Design review of a minibinder against a bacterial DUF1330 domain-containing protein

The target is a bacterial DUF1330 domain-containing protein: MTTTKIYAIACASLTLASACLAQPDTASSKGSNAPYNEGPVWTLTMVKTKTGLGDDYLKQITGTVKPVYDEEKKQKVILDYKILNGEASGPQDFNILILVEYPNWAAFDNLRDKMDPIVEKIMGTEDQRRATAVKRLDIREILGTKTMREITLK

The starting binder is: MKELTKSEVKKLAKFLDAVDSLESEQLKNFVLSAYRSNVGNSSSLKSLFNIIQNQVMIFLMDSVNEVEYDESEEMMDLLDELIEEIEEEEEEEE

Predicted structure:
Amino acid sequence: MTTTKIYAIACASLTLASACLAQPDTASSKGSNAPYNEGPVWTLTMVKTKTGLGDDYLKQITGTVKPVYDEEKKQKVILDYKILNGEASGPQDFNILILVEYPNWAAFDNLRDKMDPIVEKIMGTEDQRRATAVKRLDIREILGTKTMREITLK
Amino acid sequence: MKELTKSEVKKLAKFLDAVDSLESEQLKNFVLSAYRSNVGNSSSLKSLFNIIQNQVMIFLMDSVNEVEYDESEEMMDLLDELIEEIEEEEEEEE
Repeated sequence: MTTTKIYAIACASLTLASACLAQPDTASSKGSNAPYNEGPVWTLTMVKTKTGLGDDYLKQITGTVKPVYDEEKKQKVILDYKILNGEASGPQDFNILILVEYPNWAAFDNLRDKMDPIVEKIMGTEDQRRATAVKRLDIREILGTKTMREITLK
Repeated sequence: MKELTKSEVKKLAKFLDAVDSLESEQLKNFVLSAYRSNVGNSSSLKSLFNIIQNQVMIFLMDSVNEVEYDESEEMMDLLDELIEEIEEEEEEEE
């Protein structure tokens, strides 16, 4: 009888995903009437660290996020990146925000081809990266990600 | 996003079924957040998959156990396959 409970949890997750599929707007067809000009595209990664372990997490990503994005910026794969360190506003809120800036929506096309050589140069082969991943401290929860376009109001 | 073809609807369904099957709840929730954040803004299914793949790469670099790493690699490979199939279908329409 325990398999019925597992299916109920999976069905609830699928139902939420299905609701998100219903009829998204094609919002980017606004012409010169928009009250803003469009700028770069940012990805946001929302990280919650365990209490008191924020600095430990930041030290851990000095061998990953930092050197990979430093090289990507040098090669002009990205325009910039920022790591914002702050305080969670509640118990299920992020305290670290990783921002990556891209020139436009097309920058994501075939991006893996540009990133894979950089990741391999910095973090090693797939086997080496897998071995390193299992040694990392499990001190963070990645709450989610967003992709947002920077704007300036007219 | 423009209206999906029947083939593209099948590819989206394959992707969402794979996400539902993930053991890592953090990866599952992360990929769903990437999907939800981009589905309204993407001009095509291929563009959507490219953005999601980029976000999975970020998660992969920060993986903290075998399940996160292996499932992130599987998701990267699935997205490669789906993107390639879309590109092949676009070339055949020529």

All structures here are computed, and calculation rather than measurement decides whether a mutation strengthens binding, weakens it or leaves it alone.

Trial 1 applies A34L, Y35A, Q55N and D70E to the starting binder, the first baseline. Binder Ala34 grazes target Thr145, Tyr35 has no lasting contact, Gln55 meets target Thr43 and hydrogen-bonds to Thr145, and Asp70 pairs with target Arg130. Predicted affinity is far lower. Leu34 presses on Thr145, Asn55 loses the hydrogen bond, and Glu70 keeps the salt bridge. Bulk at 34 or lost reach at 55 may be responsible.

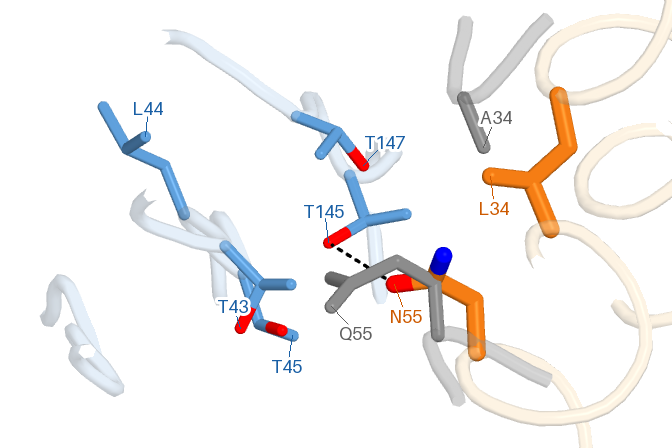
Q55N and A34L near target Thr43 and Thr145, with old side chains gray, new ones orange and target residues blue. Only one of the repeated predictions is pictured each time, with dashes for its possible hydrogen bonds; the text goes by what most predictions agree on, which may be fewer bonds.

Trial 2 makes L12A, A34V, I58L and N65V. Binder Leu12 is unengaged, while Ala34 brushes target Thr145, Ile58 target Thr45 and Tyr69, and Asn65 target Ala133. The design underperforms badly in silico. Val34 and Leu58 pack more closely, but the binder shifts and its Ser37 loses a hydrogen bond to target Thr147. Crowding at 34 is again a suspect.

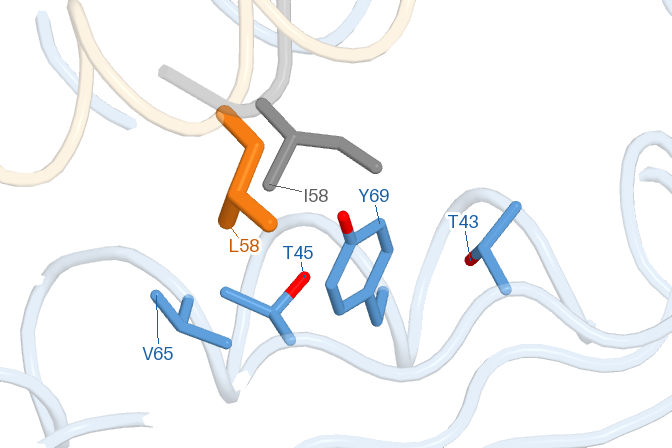
I58L beside target Thr45, Val65 and Tyr69.

Trial 3 combines G40Y, N54V, Q55T and M76A. Binder Gly40 skims target Ala27, Asn54 and Gln55 hydrogen-bond to target Tyr102 and Thr145 respectively, and Met76 rests on target Arg112. The score is about level, so the baseline stands. Both hydrogen bonds disappear, but Val54 still covers target Phe108 and Leu111, and new bonds in a shifted pose may compensate.

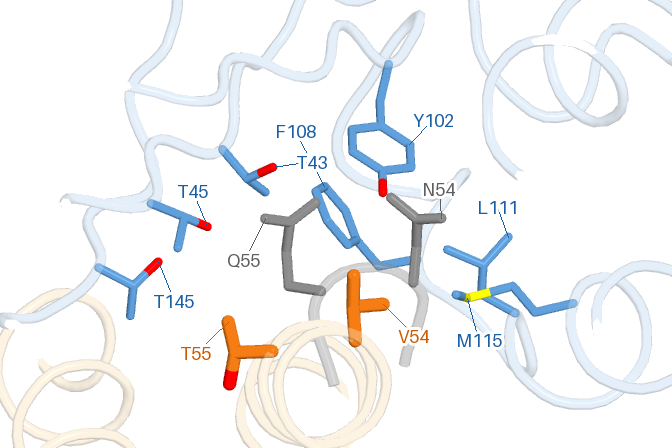
N54V and Q55T near target Tyr102, Phe108 and Thr145.

Trial 4 tests A34L, R36V, I58V and E68N. Binder Ala34 and Ile58 make only light contacts, Arg36 makes none that lasts, and Glu68 forms a salt bridge with target Arg140. The modelled interface deteriorates sharply. That bridge goes, the binder moves, and its Gln26 releases target Arg140, Glu141 and Ile142. A larger residue 34 again accompanies a large loss, although the missing charge could also matter.

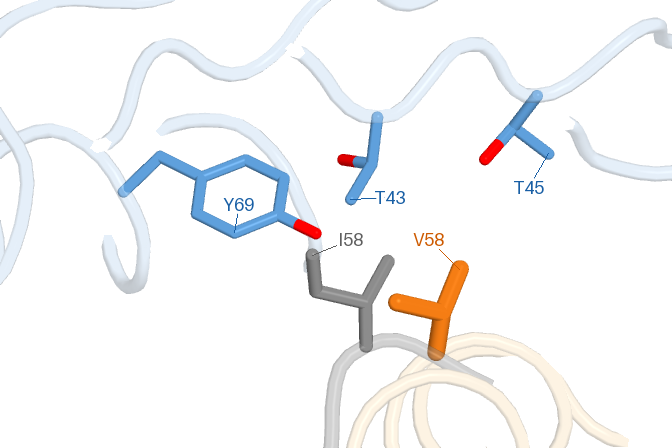
I58V beside target Thr43, Thr45 and Tyr69.

Trial 5 introduces M1Q, V64F, E66W and Y69K. Binder Met1 is free, Val64 lies against target Arg136 and Arg140, Glu66 pairs with target Arg130, and Tyr69 covers target Arg129, Arg130 and Ala133. The set is predicted to destabilize the complex greatly. Phe64 gains contacts, but Trp66 disengages, Lys69 hardly reaches Arg129, and backbone hydrogen bonds to Arg136 break. Lysine is probably ill suited to these arginines, and Phe64 may displace the loop.

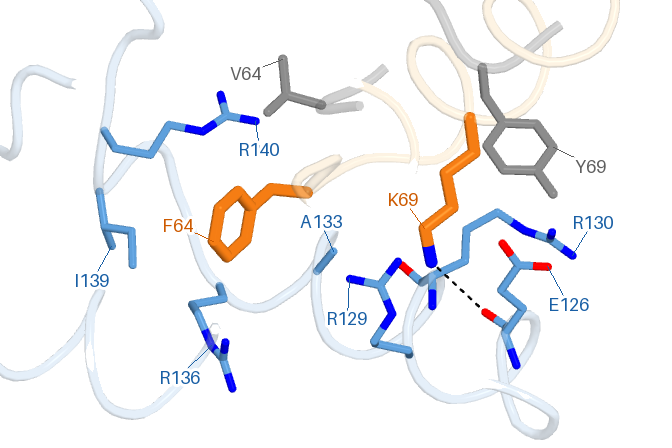
V64F and Y69K near target Arg129, Arg130, Arg136 and Arg140.

Trial 6 makes S47D, M57R, D62E and E73I. Binder Ser47 borders target Asp109, Met57 lies on target Met115, and Asp62 and Glu73 pair with target Arg140 and Arg112 respectively. Predicted affinity is essentially unchanged. Both salt bridges vanish, though Glu62 keeps hydrogen bonds to target Tyr57 and Arg140. A new bridge from Arg57 to target Glu72 may offset the losses.

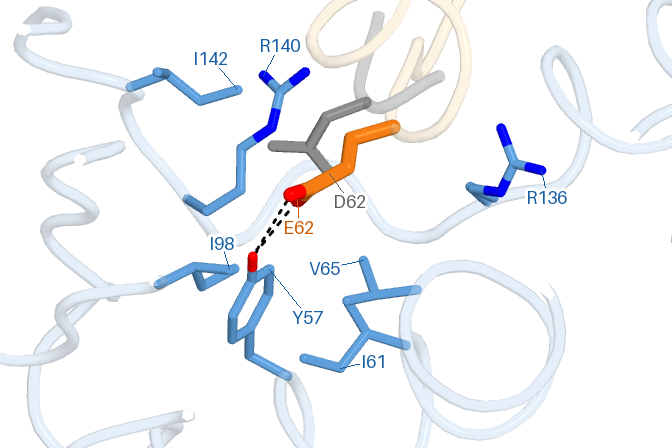
D62E among target Tyr57, Val65, Arg140 and Ile142.

Trial 7 brings N38D, Y69W and D77W. Binder Asn38 hydrogen-bonds to target Thr147, Tyr69 to the backbone of target Glu126, and Asp77 pairs with target Arg112. The design matches the baseline in silico. Asp38 keeps its bond and Trp77 gives up the bridge. Trp69 loses its bond but still covers target Arg129, Arg130 and Ala133, suggesting that packing matters more there.

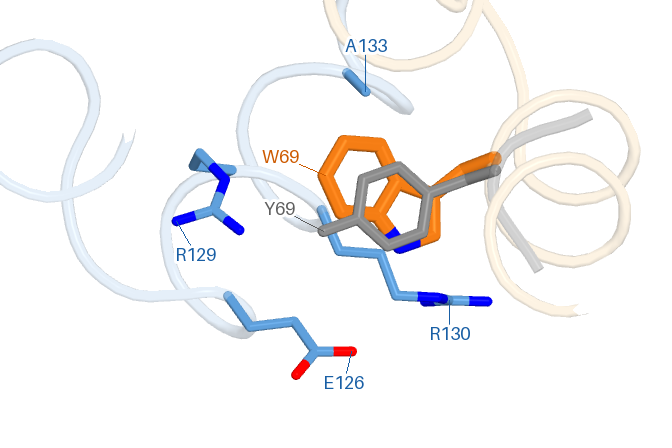
Y69W against target Glu126, Arg129, Arg130 and Ala133.

Trial 8 tests Q26E, E66A and E73I. Binder Gln26 hydrogen-bonds to target Arg140 and Ile142, while Glu66 and Glu73 pair with target Arg130 and Arg112. The modelled interface holds about steady. Glu26 gains a salt bridge to Arg140, whereas Ala66 and Ile73 cannot form one. The lost bridges seem either dispensable or balanced by the new one.

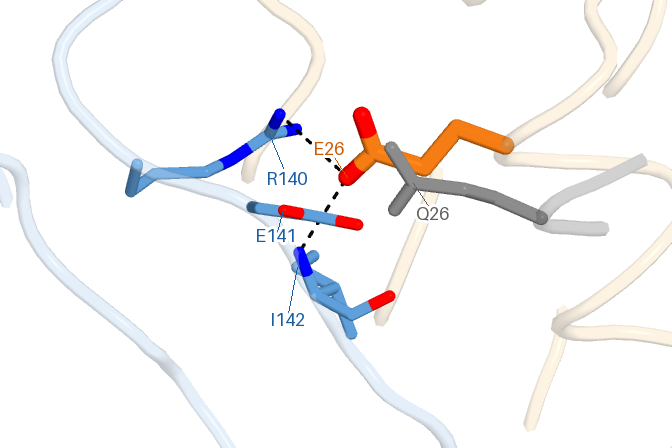
Q26E beside target Arg140, Glu141 and Ile142.

Trial 9 combines R36Q, S37T and E66D. Binder Arg36 is unengaged, Ser37 touches target Lys146 and bonds to the Thr147 backbone, and Glu66 meets target Arg130 and Val134. The result is far inferior by the score. In a shifted pose, Thr37 bonds to target Thr145, binder Ser33 loses its own bond there, and Asp66 drops the salt bridge. Since alanine was tolerated at 66, branching at 37 is the likelier cause.

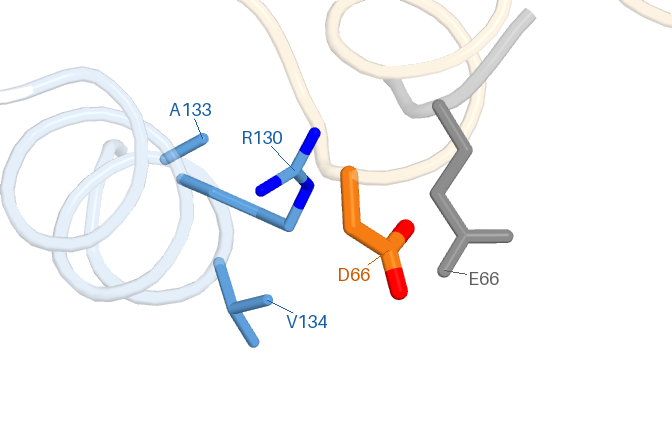
E66D near target Arg130, Ala133 and Val134.

Trial 10 makes D20N, Y69L, M76E and D80S. Binder Asp20 has no regular partner, Tyr69 spans target Glu126 to Ala133, and Met76 and Asp80 both contact target Arg112. Predicted affinity stays about the same. Leu69 retains only target Arg130. Glu76 forms a salt bridge with Arg112, plausibly replacing the one that Ser80 reduces to a hydrogen bond.

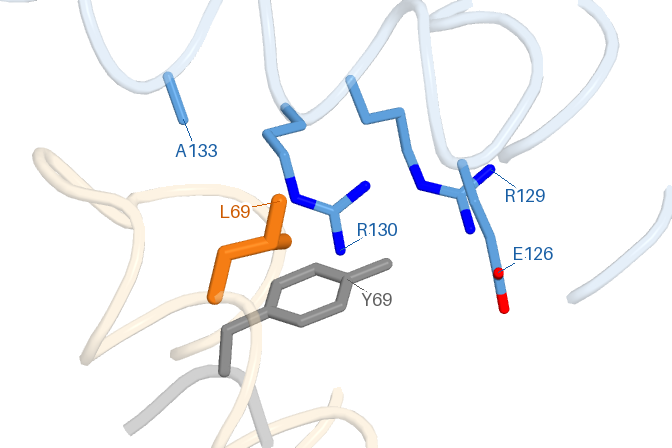
Y69L beside target Arg129, Arg130 and Ala133.

Trial 11 applies N38L, S63A, N65S and Y69F, still to the starting binder. Binder Asn38 bonds to target Thr147, the Ser63 backbone to target Arg136, and Tyr69 to target Glu126, while Asn65 grazes target Ala133. This design outperforms the baseline in silico and replaces it. Leu38 packs against Thr147 and Phe69 along target Glu126, Arg129, Arg130 and Ala133, while contacts at 63 and 65 change little. Nonpolar groups may help because they cost less to remove from water, but no mutation is isolated.

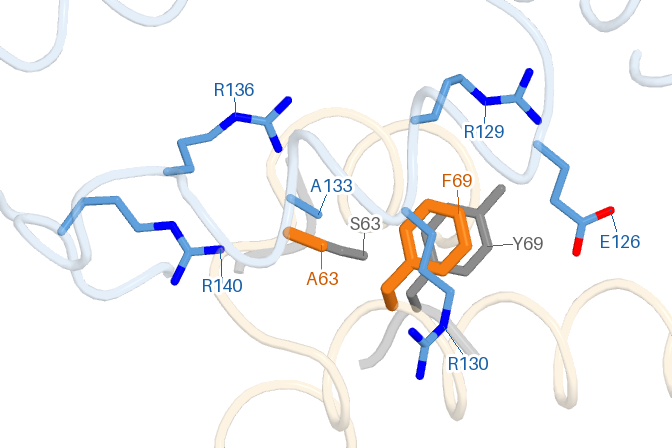
Y69F and S63A near target Glu126, Arg130 and Arg136.

Trial 12 introduces E3Y, L4V, S33Y and V39L. Binder Glu3 and Val39 are unengaged, Leu4 touches target Leu21, and Ser33 bonds to the backbone of target Thr145. Predicted affinity is lower. Tyr33 spreads over target Met46 and Gly144 to Lys146 without that bond, Val4 leaves Leu21, and the binder moves. A ring may be too large for this close approach to the target strand.

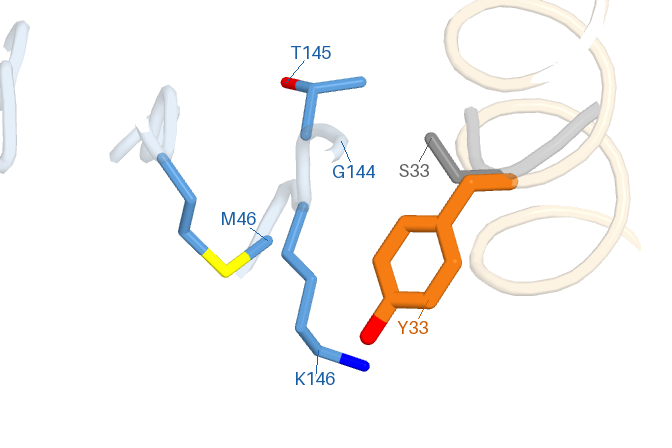
S33Y near target Met46 and Thr145, with the old binder laid onto the new pose.

Trial 13 tests Q26N, N41Q and I58F. Binder Gln26 bonds to target Arg140 and Ile142, Asn41 brushes target Trp105 and Thr147, and Ile58 rests on target Tyr69. The modelled interface improves, and this becomes the baseline. Phe58 reaches target Thr45, Val65, Tyr69, Ile98 and Ile142. Gln41 packs against Trp105 and bonds to the Thr147 backbone, and Asn26 preserves its bonds. Filling the largely hydrophobic pocket at 58 is a likely reason, though the other mutations may contribute.

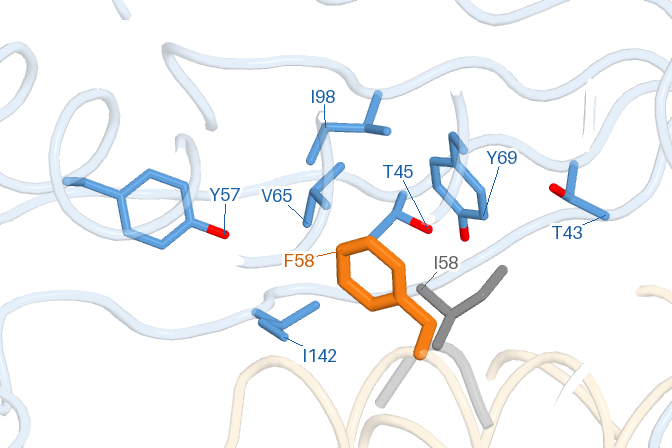
I58F among target Thr45, Val65, Tyr69, Ile98 and Ile142.

Trial 14 makes I51V, Q55L and V67L. Binder Ile51 sits on target Trp105 and Phe108, Gln55 meets target Thr43 and Thr145, and Val67 has no lasting partner. The design is neither superior nor inferior by the score. Val51 keeps both aromatic neighbours, and Leu55 keeps only Thr43. New packing of binder Leu38 against Trp105 may make up for the lost hydrogen bond at 55.

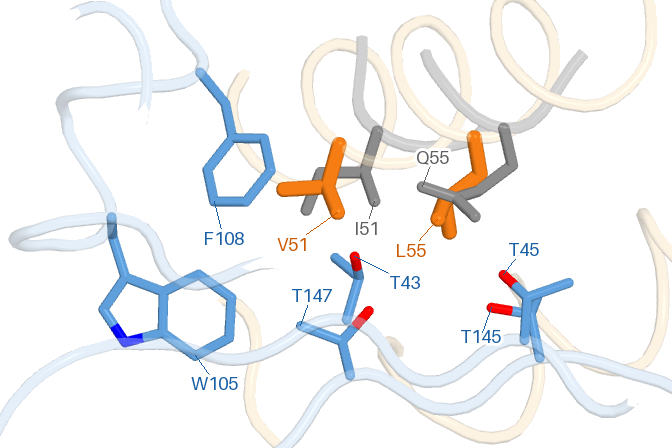
I51V and Q55L near target Thr43, Trp105, Phe108 and Thr145.

Trial 15 combines E3P, D17K, N26E and F58M. Binder Glu3 is free, Asp17 skims target Ile6, Asn26 bonds to target Arg140, and Phe58 fills its pocket. Performance in silico is comparable. Met58 retains only target Val65 and Tyr69, while Glu26 forms a salt bridge with Arg140. Methionine may suffice, or the bridge may mask a loss.

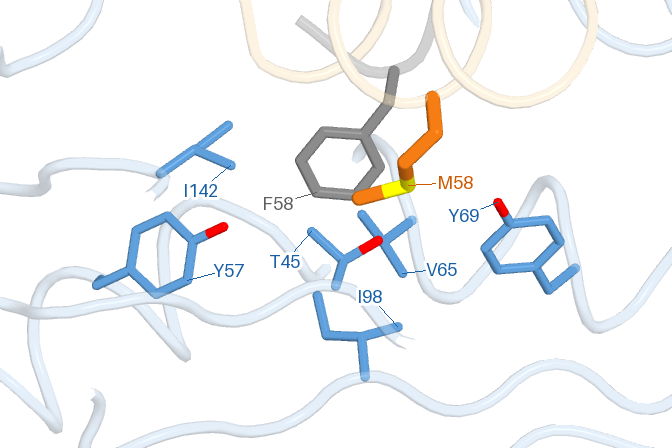
F58M among target Thr45, Val65, Tyr69 and Ile98.

Trial 16 brings N26E, N54P and E73I. Binder Asn26 bonds to target Arg140, Asn54 to target Tyr102, and Glu73 lies against the like-charged target Glu126. Predicted stability hardly changes. The pose shifts, and Pro54 packs against target Phe108, Leu111 and Met115. That packing, the Glu26 salt bridge and relieved repulsion at 73 may balance the lost bond and the usual cost of proline in a helix.

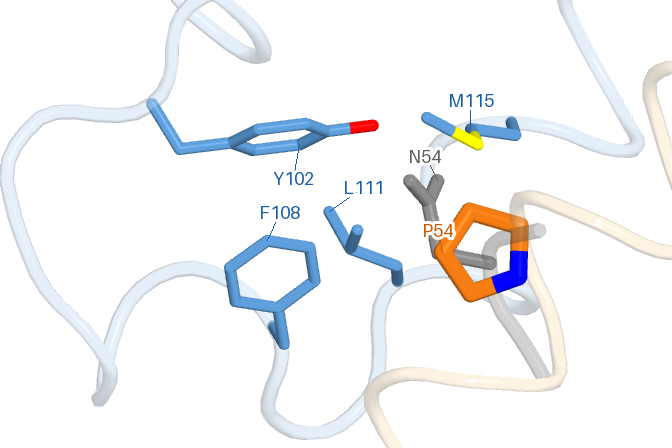
N54P beside target Tyr102, Phe108, Leu111 and Met115.

Trial 17 tests N26E, Q55L, M61L and M76I. Binder Asn26 and Gln55 bond to target Arg140 and Thr145, Met61 nestles among target Val68, Val119 and Met123, and Met76 touches target Arg112. The score is close to the baseline's. Leu61 and Ile76 keep the same partners, suggesting that similar hydrophobic residues can substitute. Glu26 again gains its bridge, and Leu55 again loses Thr145.

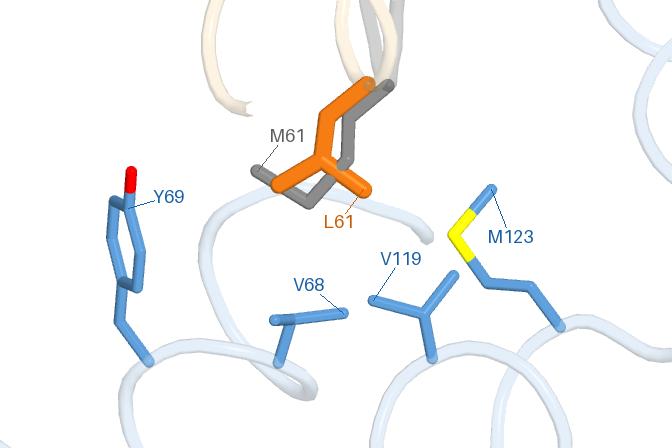
M61L among target Val68, Val119 and Met123.

Trial 18 makes D17V, N26Y and M61Q. Binder Asp17 grazes target Ile6, Asn26 bonds to target Arg140 and Ile142, and Met61 occupies its hydrophobic patch. The mutations are predicted to destabilize the complex. Tyr26 loses both bonds and only rests on target Glu141, while Gln61 loses target Val68. Either the missing bonds or an amide in nonpolar surroundings could explain this.

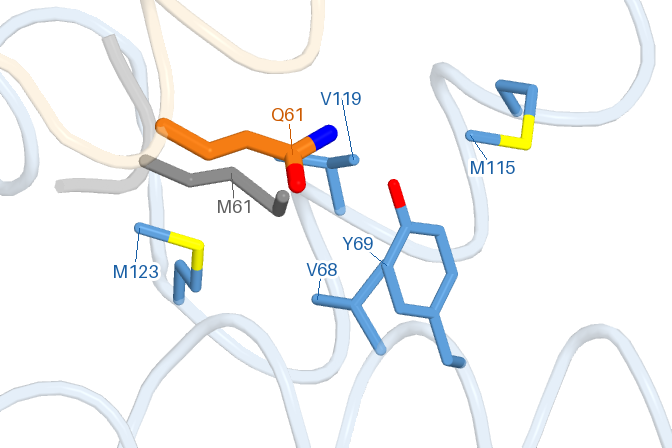
M61Q near target Val68, Met115, Val119 and Met123.

The best design comes from trial 13 and carries Q26N, N38L, N41Q, I58F, S63A, N65S and Y69F: MKELTKSEVKKLAKFLDAVDSLESENLKNFVLSAYRSLVGQSSSLKSLFNIIQNQVMFFLMDAVSEVEFDESEEMMDLLDELIEEIEEEEEEEE

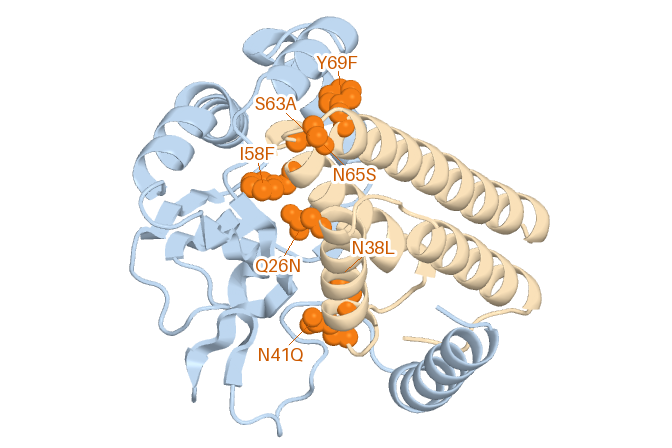
The final complex, with the target pale blue, the binder pale orange and side chains changed from the start as orange spheres.

The predictions favor a hydrophobic centre on the binder: phenylalanine at 58 in the pocket around target Val65 and Tyr69, with methionine tolerated, methionine or leucine at 61, and isoleucine or valine at 51 against target Trp105 and Phe108. Binder Leu38, Gln41 and Phe69 also belong to the favored combinations. Along the target strand from Arg140 to Thr147, the models prefer small binder residues at 33, 34 and 37, and a hydrogen-bonding asparagine, glutamine or glutamate at 26. Acidic binder residues at 62 and 68 complement target Arg140, while individual salt bridges to target Arg112 and Arg130 look replaceable, as do the hydrogen bonds from binder positions 54 and 55.

The predictions disfavor designs with extra bulk at binder positions 33, 34, 37 or 64, lysine at 69, tyrosine at 26 or glutamine at 61. Each of these arrives with other mutations, so the warnings are inferences, and the one against enlarging Ala34 has the most repeated support.